Biochemist: The target is a DUF1257 domain-containing protein from Acidobacteriota: MSKFEELRTVLADERFLVEALRELGYSPEVSNEGMSLYGYLGDERPEKAHIVIRRRQLDSASNDIGFARDEGGVYRALISEYDRGIGFNDAWLGRVAQTYKERQTMTVAKSKGYRFLGRQVVETPAGKKVQLRFAVR

The starting minibinder is: MTEAERFARRLRELIEAELAAAGVPRKAPPSALLSVTVEGDRVTVRIGEPPGILRRDDDDRLYLDFQ

Co-folded model of the target and the binder:
Amino acid sequence: MSKFEELRTVLADERFLVEALRELGYSPEVSNEGMSLYGYLGDERPEKAHIVIRRRQLDSASNDIGFARDEGGVYRALISEYDRGIGFNDAWLGRVAQTYKERQTMTVAKSKGYRFLGRQVVETPAGKKVQLRFAVR
Amino acid sequence: MTEAERFARRLRELIEAELAAAGVPRKAPPSALLSVTVEGDRVTVRIGEPPGILRRDDDDRLYLDFQ
């Protein structure tokens, strides 16, 4: 039975996290009360999360992926060892976080009526960065 | 303060608040995670990858590792 690993994030806003997951192609389930995660055999696990990507959306031997909110309001990711091994790893979480910040930035700009000028991916030695440009008049 | 500068300040405040809520030591400045450049009425936001990935240091303390 694969073990769930917990990875802390700096993501605190449910809306932007859900939007990021949807933009990446997932259909997460959301519950303020929390939901049990399920293993690849359909077994109910003791781990709970407030945002869940059900395993049917992943690989044939995947477990559910969860995001659980802590007392500080920050999400931690619950990802099984198996799923980290097939690509749901730190790089994947980085893409989720990057998309989250894109949506957050777009929302702030939209709320002020700023004009979006374009999105560009910029390759740097530290990795890919997303560049968003705005005109504020 | 210009409108562009207010936008930049707001984005910087948001990332500072998220880092504070996470309660971890920072090895890199917040600008490595998200940086904002203002030129007149134009604002450019660069968002790093992976922003907000936490790691453990040699003393088993969590820190933000900006790859």
């Amino acid at each position: 039975m694969s073990k769930f690993e917990e990875l802390r994030t700096v993501l605190a806003d449910e809306r932007f996290l859900v939007e990021a997951l949807r933009e990446l192609g997932y259909s997460p389930e959301v519950s303020n009360e929390g939901m049990s995660l399920y293993g690849y055999l359909g077994d109910e696990r003791p781990e709970k999360a407030h945002i869940v990507i059900r395993r049917r959306q992943l690989d044939s031997a995947s477990n559910d992926i969860g995001f659980a909110r802590d007392e500080g309001g920050v999400y931690r990711a619950l990802i099984s060892e198996y799923d980290r091994g097939i690509g749901f790893n730190d790089a994947w979480l980085g893409r989720v976080a990057q998309t989250y910040k894109e949506r957050q930035t777009m929302t702030v700009a939209k709320s002020k009526g700023y004009r979006f000028l374009g999105r560009q991916v910029v390759e740097t030695p530290a990795g890919k960065k997303v560049q968003l440009r705005f005109a504020v008049r | 303060m210009t409108e562009a500068e207010r936008f930049a300040r707001r984005l910087r405040e948001l990332i500072e608040a998220e880092l504070a809520a996470a309660g971890v030591p920072r090895k890199a400045p917040p600008s490595a995670l998200l940086s904002v450049t203002v030129e007149g009425d134009r604002v450019t936001v660069r968002i790093g990858e992976p922003p907000g990935i936490l790691r453990r240091d040699d003393d088993d303390r969590l820190y933000l590792d900006f790859q």

Structural biologist: Every structure and effect on binding here is a computed best guess, not a measurement.

Biochemist: Which direction does affinity move with E3R+L14F in the binder?

Structural biologist: Sharply downward, by prediction. In the binder's first helix, E3 hydrogen-bonds to target Y114 and rests against V136, while L14 meets target Q104. The variant cannot be placed reliably. Losing the glutamate's hydrogen bond may matter, but so may the bulkier ring at 14. The starting design remains the parent.

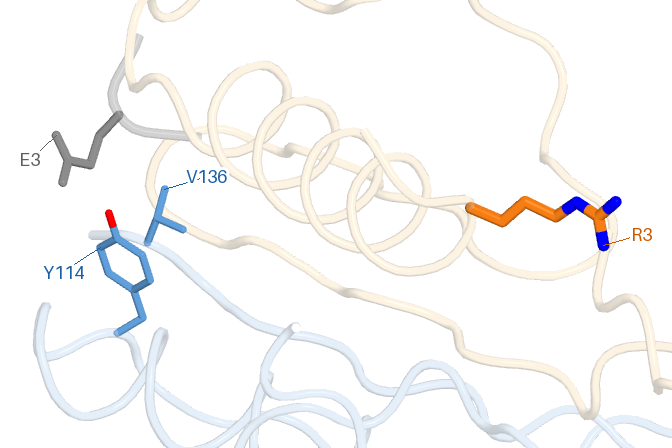
E3R laid onto the parent's pose near target Y114 and V136, with the old side chain gray, the new one orange and target residues blue. Here and below, any dashes link polar atoms that lie close in one sampled model; the text follows the consensus of the predictions, so the two can differ.

Biochemist: Tell me plainly whether F7N+V45I helps or harms binding.

Structural biologist: It harms predicted binding badly, leaving no dependable complex. Binder F7 normally sits among target V108, A109, Y114 and F134, and binder V45 meets T105 and F134. Polar asparagine probably suits that hydrophobic patch poorly, though isoleucine could also crowd its site.

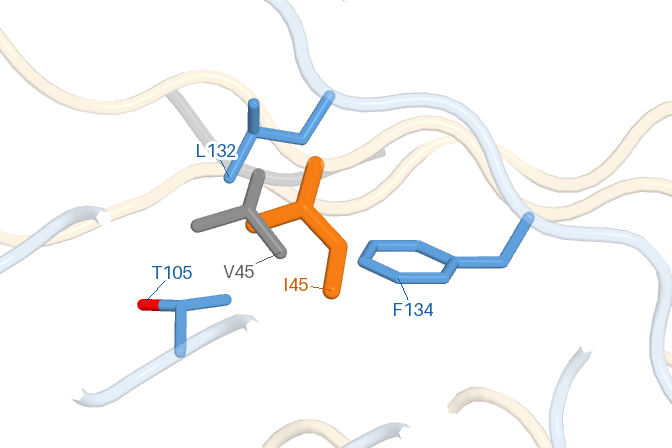
V45I with target T105, L132 and F134.

Biochemist: Would F7V+R42H make a stronger or weaker binder?

Structural biologist: Much weaker, as modelled, with no clear placement. Valine keeps binder position 7 hydrophobic but lacks the ring's reach. Binder R42, which lies against target L117 and A135, changes too, so neither replacement takes the blame alone.

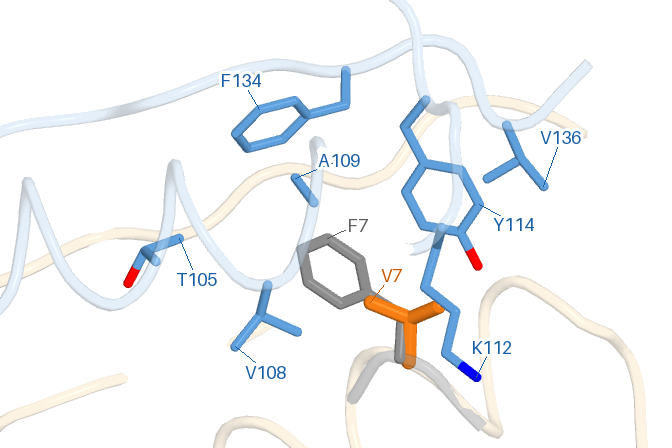
F7V amid target V108, A109, Y114 and F134.

Biochemist: Does A4L+P51G lose or gain affinity relative to the parent?

Structural biologist: It loses a great deal of predicted affinity. Binder A4 only grazes target V136, and loop residue P51 has no lasting partner. These contacts don't explain the loss, and the variant's own are uncertain.

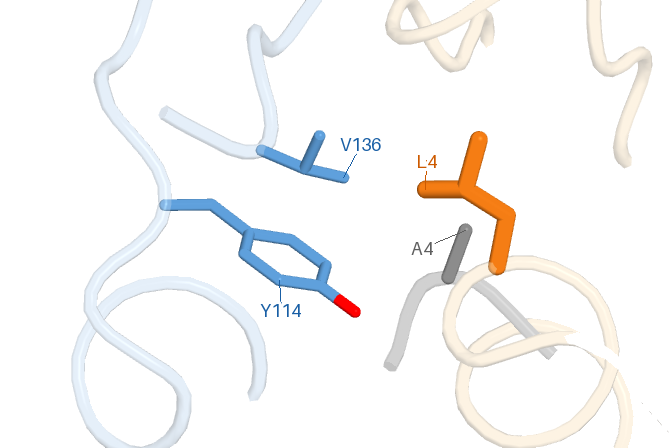
A4L beside target Y114 and V136.

Biochemist: Would A22D+V45Y be expected to raise or lower binding?

Structural biologist: Lower it greatly, most likely. Binder A22 touches target V10 and hydrogen-bonds through its backbone to R8. Binder V45 pairs backbones with target L132 and nestles against T105 and F134. No trustworthy arrangement emerges; a charge beside V10 or a large ring between the chains could be responsible.

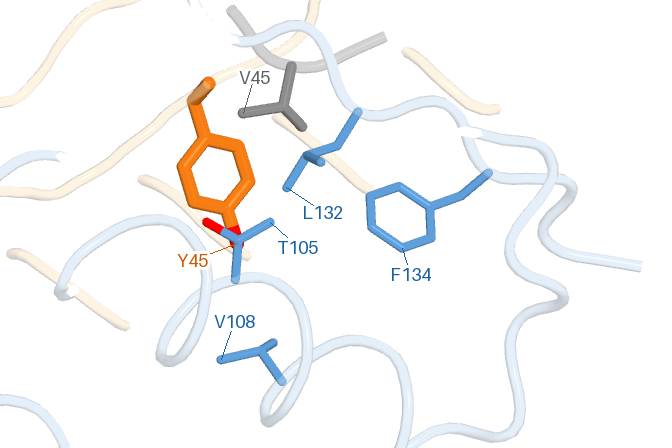
V45Y laid onto the parent's pose, with target T105, V108, L132 and F134.

Biochemist: Which way does affinity go with L14A+P50Q?

Structural biologist: Far downward in the prediction, which settles on no binding mode. Alanine may be too short to keep binder L14's contact with target Q104, and glutamine may loosen the loop where binder P50 rests on target G94.

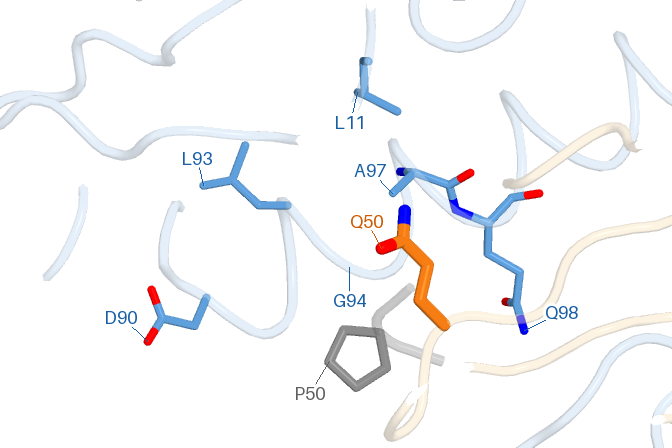
P50Q laid onto the parent's pose, near target G94, A97 and Q98.

Biochemist: Does E49D+P51R help or harm?

Structural biologist: It helps predicted binding greatly and becomes the parent. In this binder loop, E49 leans on target Q98, whereas the shorter D49 only brushes G94, Q98 and K128. Binder R51 gains a contact with target A91, although it also nears the like-charged R95. The loop may sit more comfortably overall, but these contacts hardly explain so large a gain, and neither replacement is tested alone.

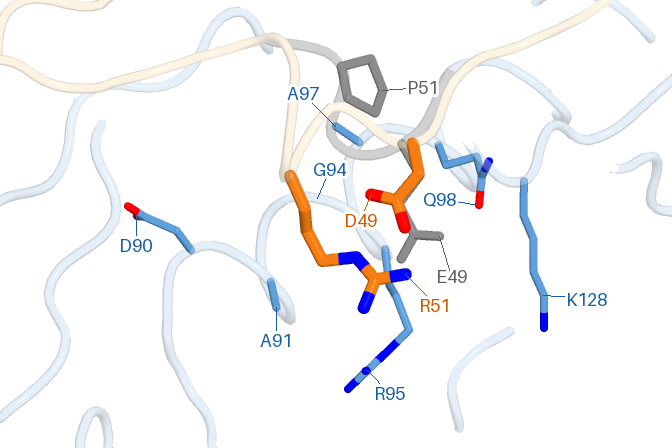
E49D+P51R with target A91, G94, R95, Q98 and K128.

Biochemist: With V43Y+L62D, would you call the binder stronger or weaker?

Structural biologist: Far weaker, by prediction, with its position unresolved. Binder V43 pairs backbones with target F134, and binder L62, on the fourth strand, contacts target R8 and T9. Tyrosine might crowd the strand pairing, while aspartate gives up leucine's nonpolar surface.

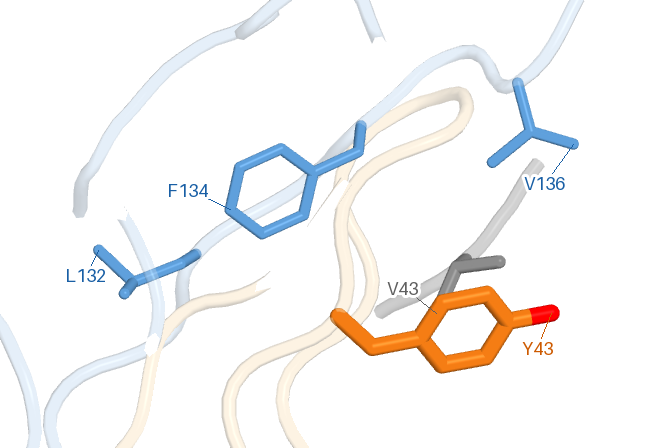
V43Y laid onto the parent's pose, beside target L132, F134 and V136.

Biochemist: Does R61Y+Q67M gain or lose affinity?

Structural biologist: It loses heavily, as computed. Binder R61 sits near the like-charged target R8, which Y61 merely skims. Binder Q67 grazes target A126, while M67 finds no steady partner. Elsewhere, binder A22, V43 and I47 gain contacts, but E3 stops resting against target Y114. Removing an apparent repulsion is not enough here, and the cause of the drop is unclear.

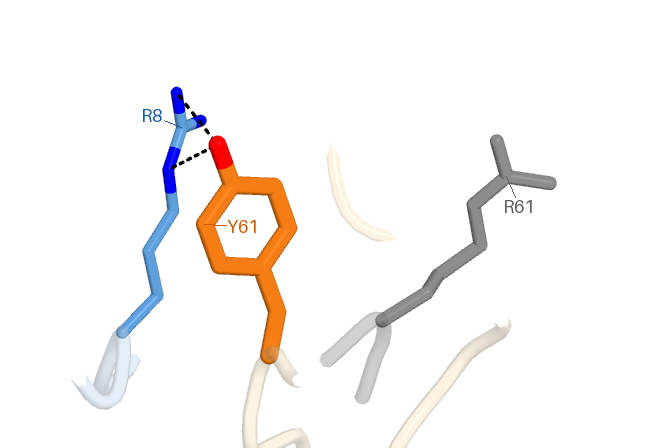
R61Y beside target R8.

Biochemist: Should F7W+D60Q raise or lower binding relative to the parent?

Structural biologist: Lower it steeply, most likely, and no reliable complex appears. Tryptophan enlarges the binder's ring beside target Y114 and F134, which may shift the helix. Glutamine may also disturb the hydrogen bond from binder D60 to the backbone of target R8.

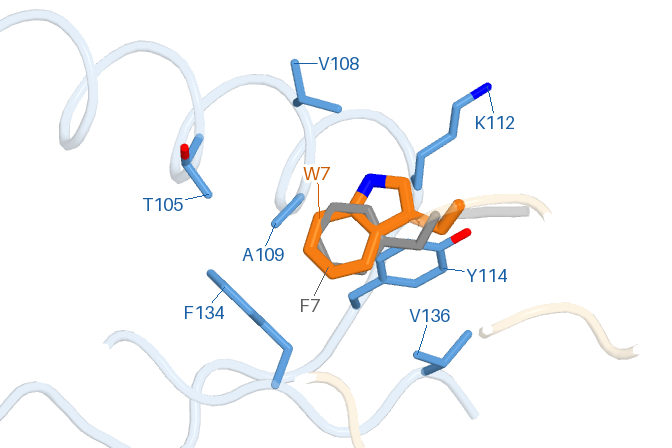
F7W amid target V108, A109, Y114 and F134.

Biochemist: Where does affinity move with I47N+G48W?

Structural biologist: Far downward, as modelled. Binder I47 lies against target Q98, K101 and E102, and its backbone hydrogen-bonds to Q98 and V130. Binder G48 just brushes target Q98 and K129. The variant's placement is uncertain, but asparagine probably covers those side chains' nonpolar stems poorly, and tryptophan may not fit where glycine does.

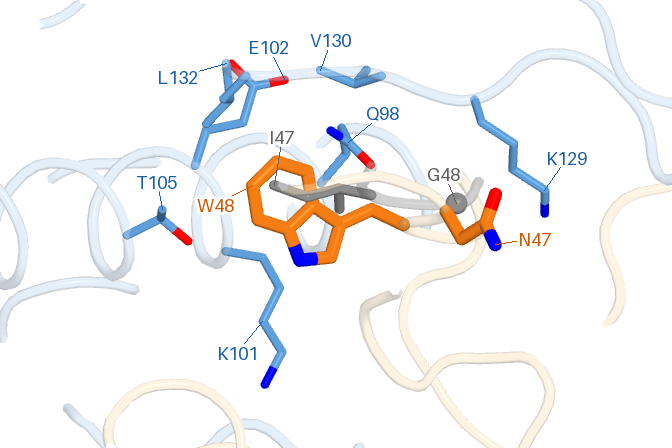
I47N+G48W with target Q98, K101, E102, K129 and V130.

Biochemist: Plainly, does L11F+R56K help or harm?

Structural biologist: It harms predicted binding severely, with no credible pose. Binder L11 fits against target T105 and V108, where a ring may be too bulky. Binder R56 touches target L7, hydrogen-bonds to the R8 backbone and forms a salt bridge with D90. Lysine keeps the charge but may not manage all those roles.

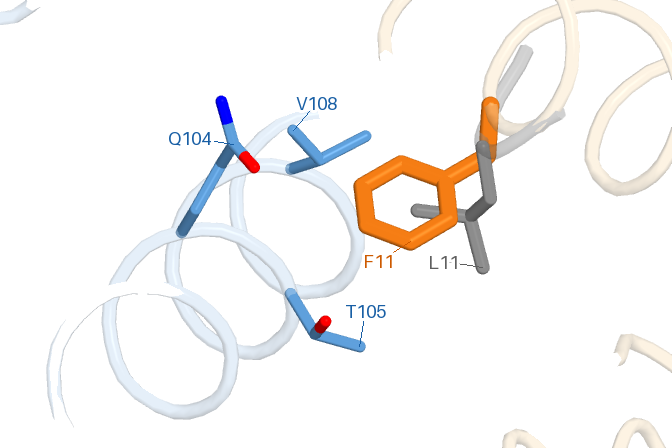
L11F beside target Q104, T105 and V108.

Biochemist: Is the binder stronger or weaker with F7Y+D60S?

Structural biologist: Much weaker in the prediction, and not convincingly docked. Tyrosine brings a hydroxyl into the largely nonpolar surroundings of binder F7, and serine may fall short of the target R8 backbone that binder D60 reaches. Either could matter.

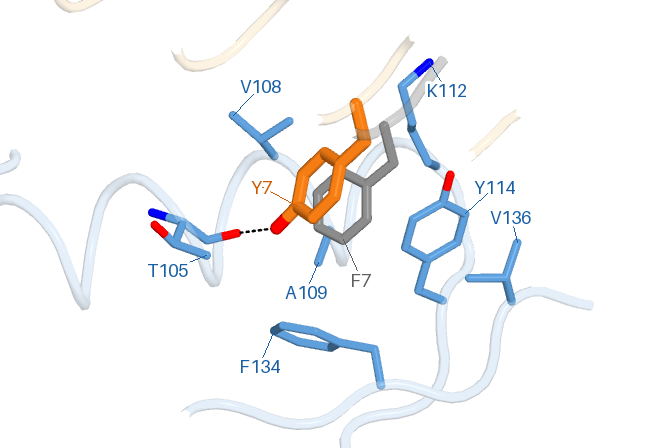
F7Y amid target V108, A109, Y114 and F134.

Biochemist: Is affinity lost or gained with L11P+L14F?

Structural biologist: Much is lost, by prediction, along with any definite placement. These binder leucines face target Q104, T105 and V108. Proline lacks the backbone hydrogen that a helix needs and plausibly distorts this one, although L14F may contribute, as it may in the first step.

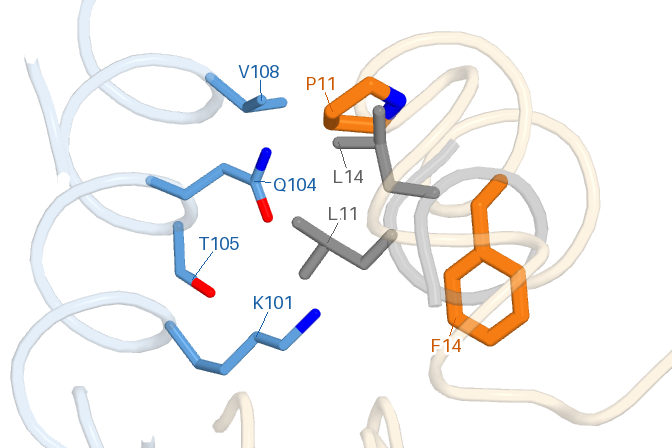
L11P+L14F with target K101, Q104, T105 and V108.

Biochemist: Would you expect L34F+R42T to raise or lower binding?

Structural biologist: Raise it, most likely, and this becomes the parent, with E49D+P51R retained. On the binder's first strand, F34 contacts target K101 as L34 does, perhaps offering the lysine's stem a broader surface. Binder R42 lies against target L117 and A135, whereas T42 only grazes L117 and F134. Threonine's preference for strands might help, but the credit cannot be divided.

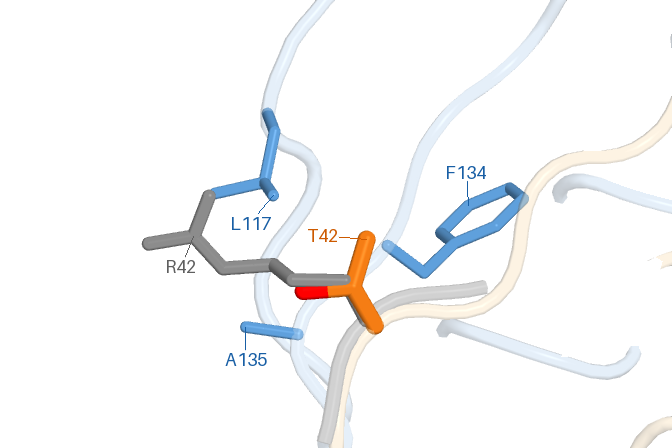
R42T beside target L117, F134 and A135.

Biochemist: Which direction does A21R+P50M take affinity?

Structural biologist: Steeply downward, as computed. Binder A21 skims target V74, and R21 adds only glancing contacts with A12 and G72. Binder M50 trades proline's contact with target G94 for A97, Q98 and K101. Binder E18 and L19 gain contacts, but F34 loses target K101. The added contacts may not repay the loss of that one or of proline's rigidity.

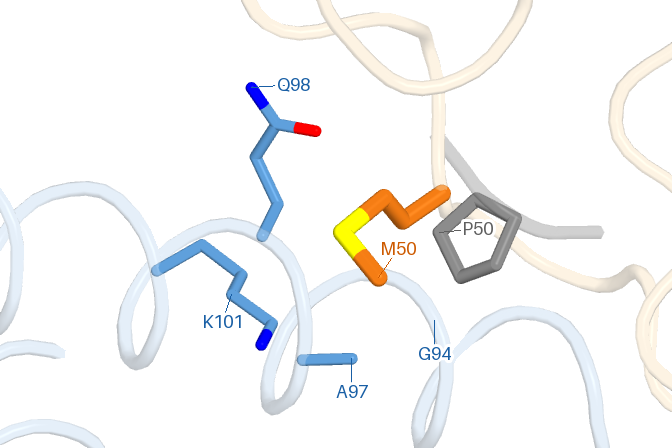
P50M with target G94, A97, Q98 and K101.

Biochemist: Tell me whether F7W+P50M helps or harms.

Structural biologist: It greatly harms modelled binding, leaving the new contacts unknown. It alters both the binder's ring against target V108 and A109 and its proline against target G94. Each replacement appears in an earlier losing pair, which is suggestive but isolates neither.

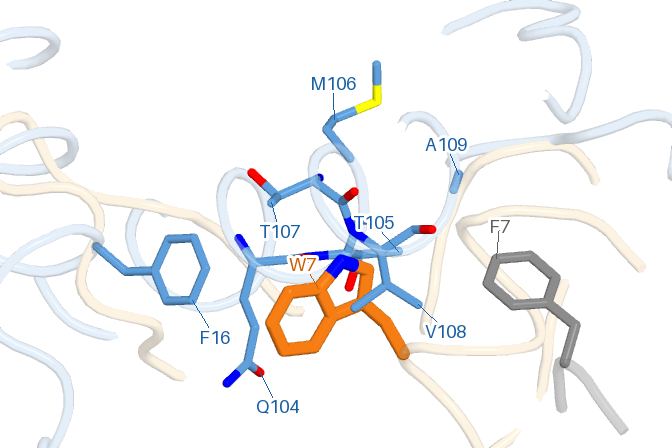
F7W laid onto the parent's pose, near target Q104, T105, V108 and A109.

Biochemist: Would F7I+D49A give a stronger or weaker binder?

Structural biologist: A far weaker one, by prediction. Binder I7 keeps target Y114 but loses V108, A109 and F134. Binder A49 settles against target G94 and Q98, and binder E18 and L19 gain contacts, while F34 loses target K101. An underfilled hydrophobic patch is a plausible cause, though the loop change may share in it.

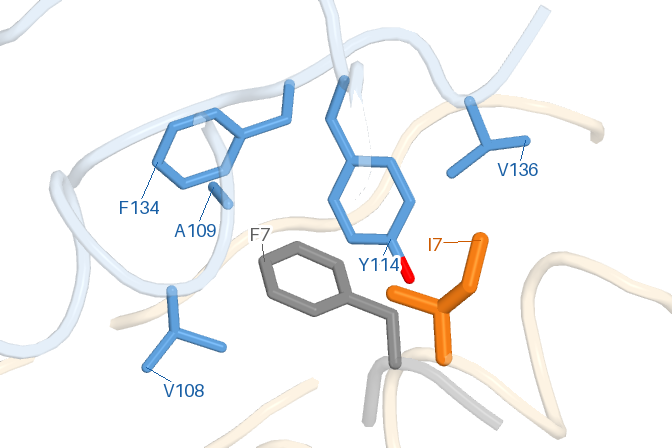
F7I with target V108, A109, Y114, F134 and V136.

Biochemist: Does F7W+D49E lose or gain affinity against the parent?

Structural biologist: It loses predicted affinity, clearly though less drastically. Binder W7 keeps phenylalanine's partners and adds target K112, and binder E49 meets target G94 and forms a salt bridge with R95. Despite further gains elsewhere, binder L11 and L14 lose their hold on target Q104, T105 and V108. Tryptophan can apparently fit, but perhaps by displacing the rest of the helix.

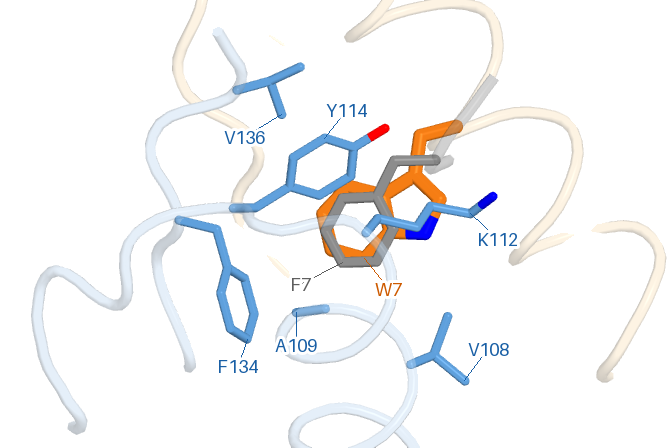
F7W with target V108, A109, K112, Y114 and F134.

Biochemist: Which design is best overall?

Structural biologist: The one carrying L34F+R42T+E49D+P51R, predicted to bind far better than the start, with a confidently modelled interface: MTEAERFARRLRELIEAELAAAGVPRKAPPSALFSVTVEGDTVTVRIGDPRGILRRDDDDRLYLDFQ

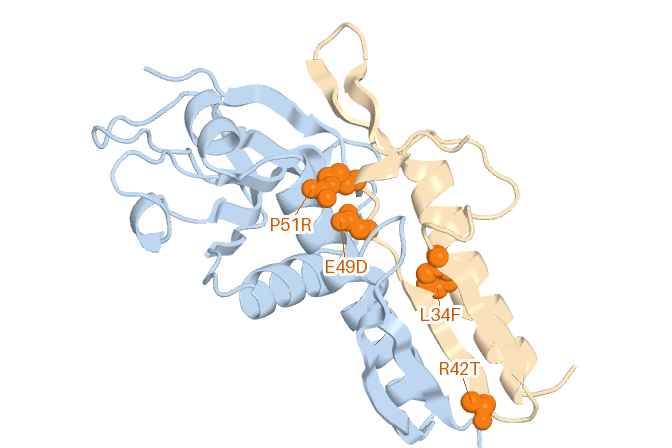
The whole final complex, with the target pale blue, the binder pale orange and the side chains of L34F+R42T+E49D+P51R as orange spheres.

Biochemist: What does this target want from a binder?

Structural biologist: The predictions favor a strand and a helix working together. Binder D41, V43, V45 and I47 pair backbones with target V136, F134, L132 and V130, with compact, branched hydrophobic side chains at 43, 45 and 47. On the binder's helix, phenylalanine at 7 covers target V108, A109, Y114 and F134, and leucines at 11 and 14 follow the target's helix. Binder E3 hydrogen-bonds to target Y114, and binder E18 forms a salt bridge with target K101, which binder I15 and F34 also flank.

Around that core, they favor the binder pairs F34 with T42 and D49 with R51, while keeping P50, R56 and D60. They disfavor variants that replace F7, put proline in the helix, or bring bulky rings into the pairing strand, and extra contacts alone do not ensure better predicted binding. Because every step changes two residues, each single-position preference remains an inference.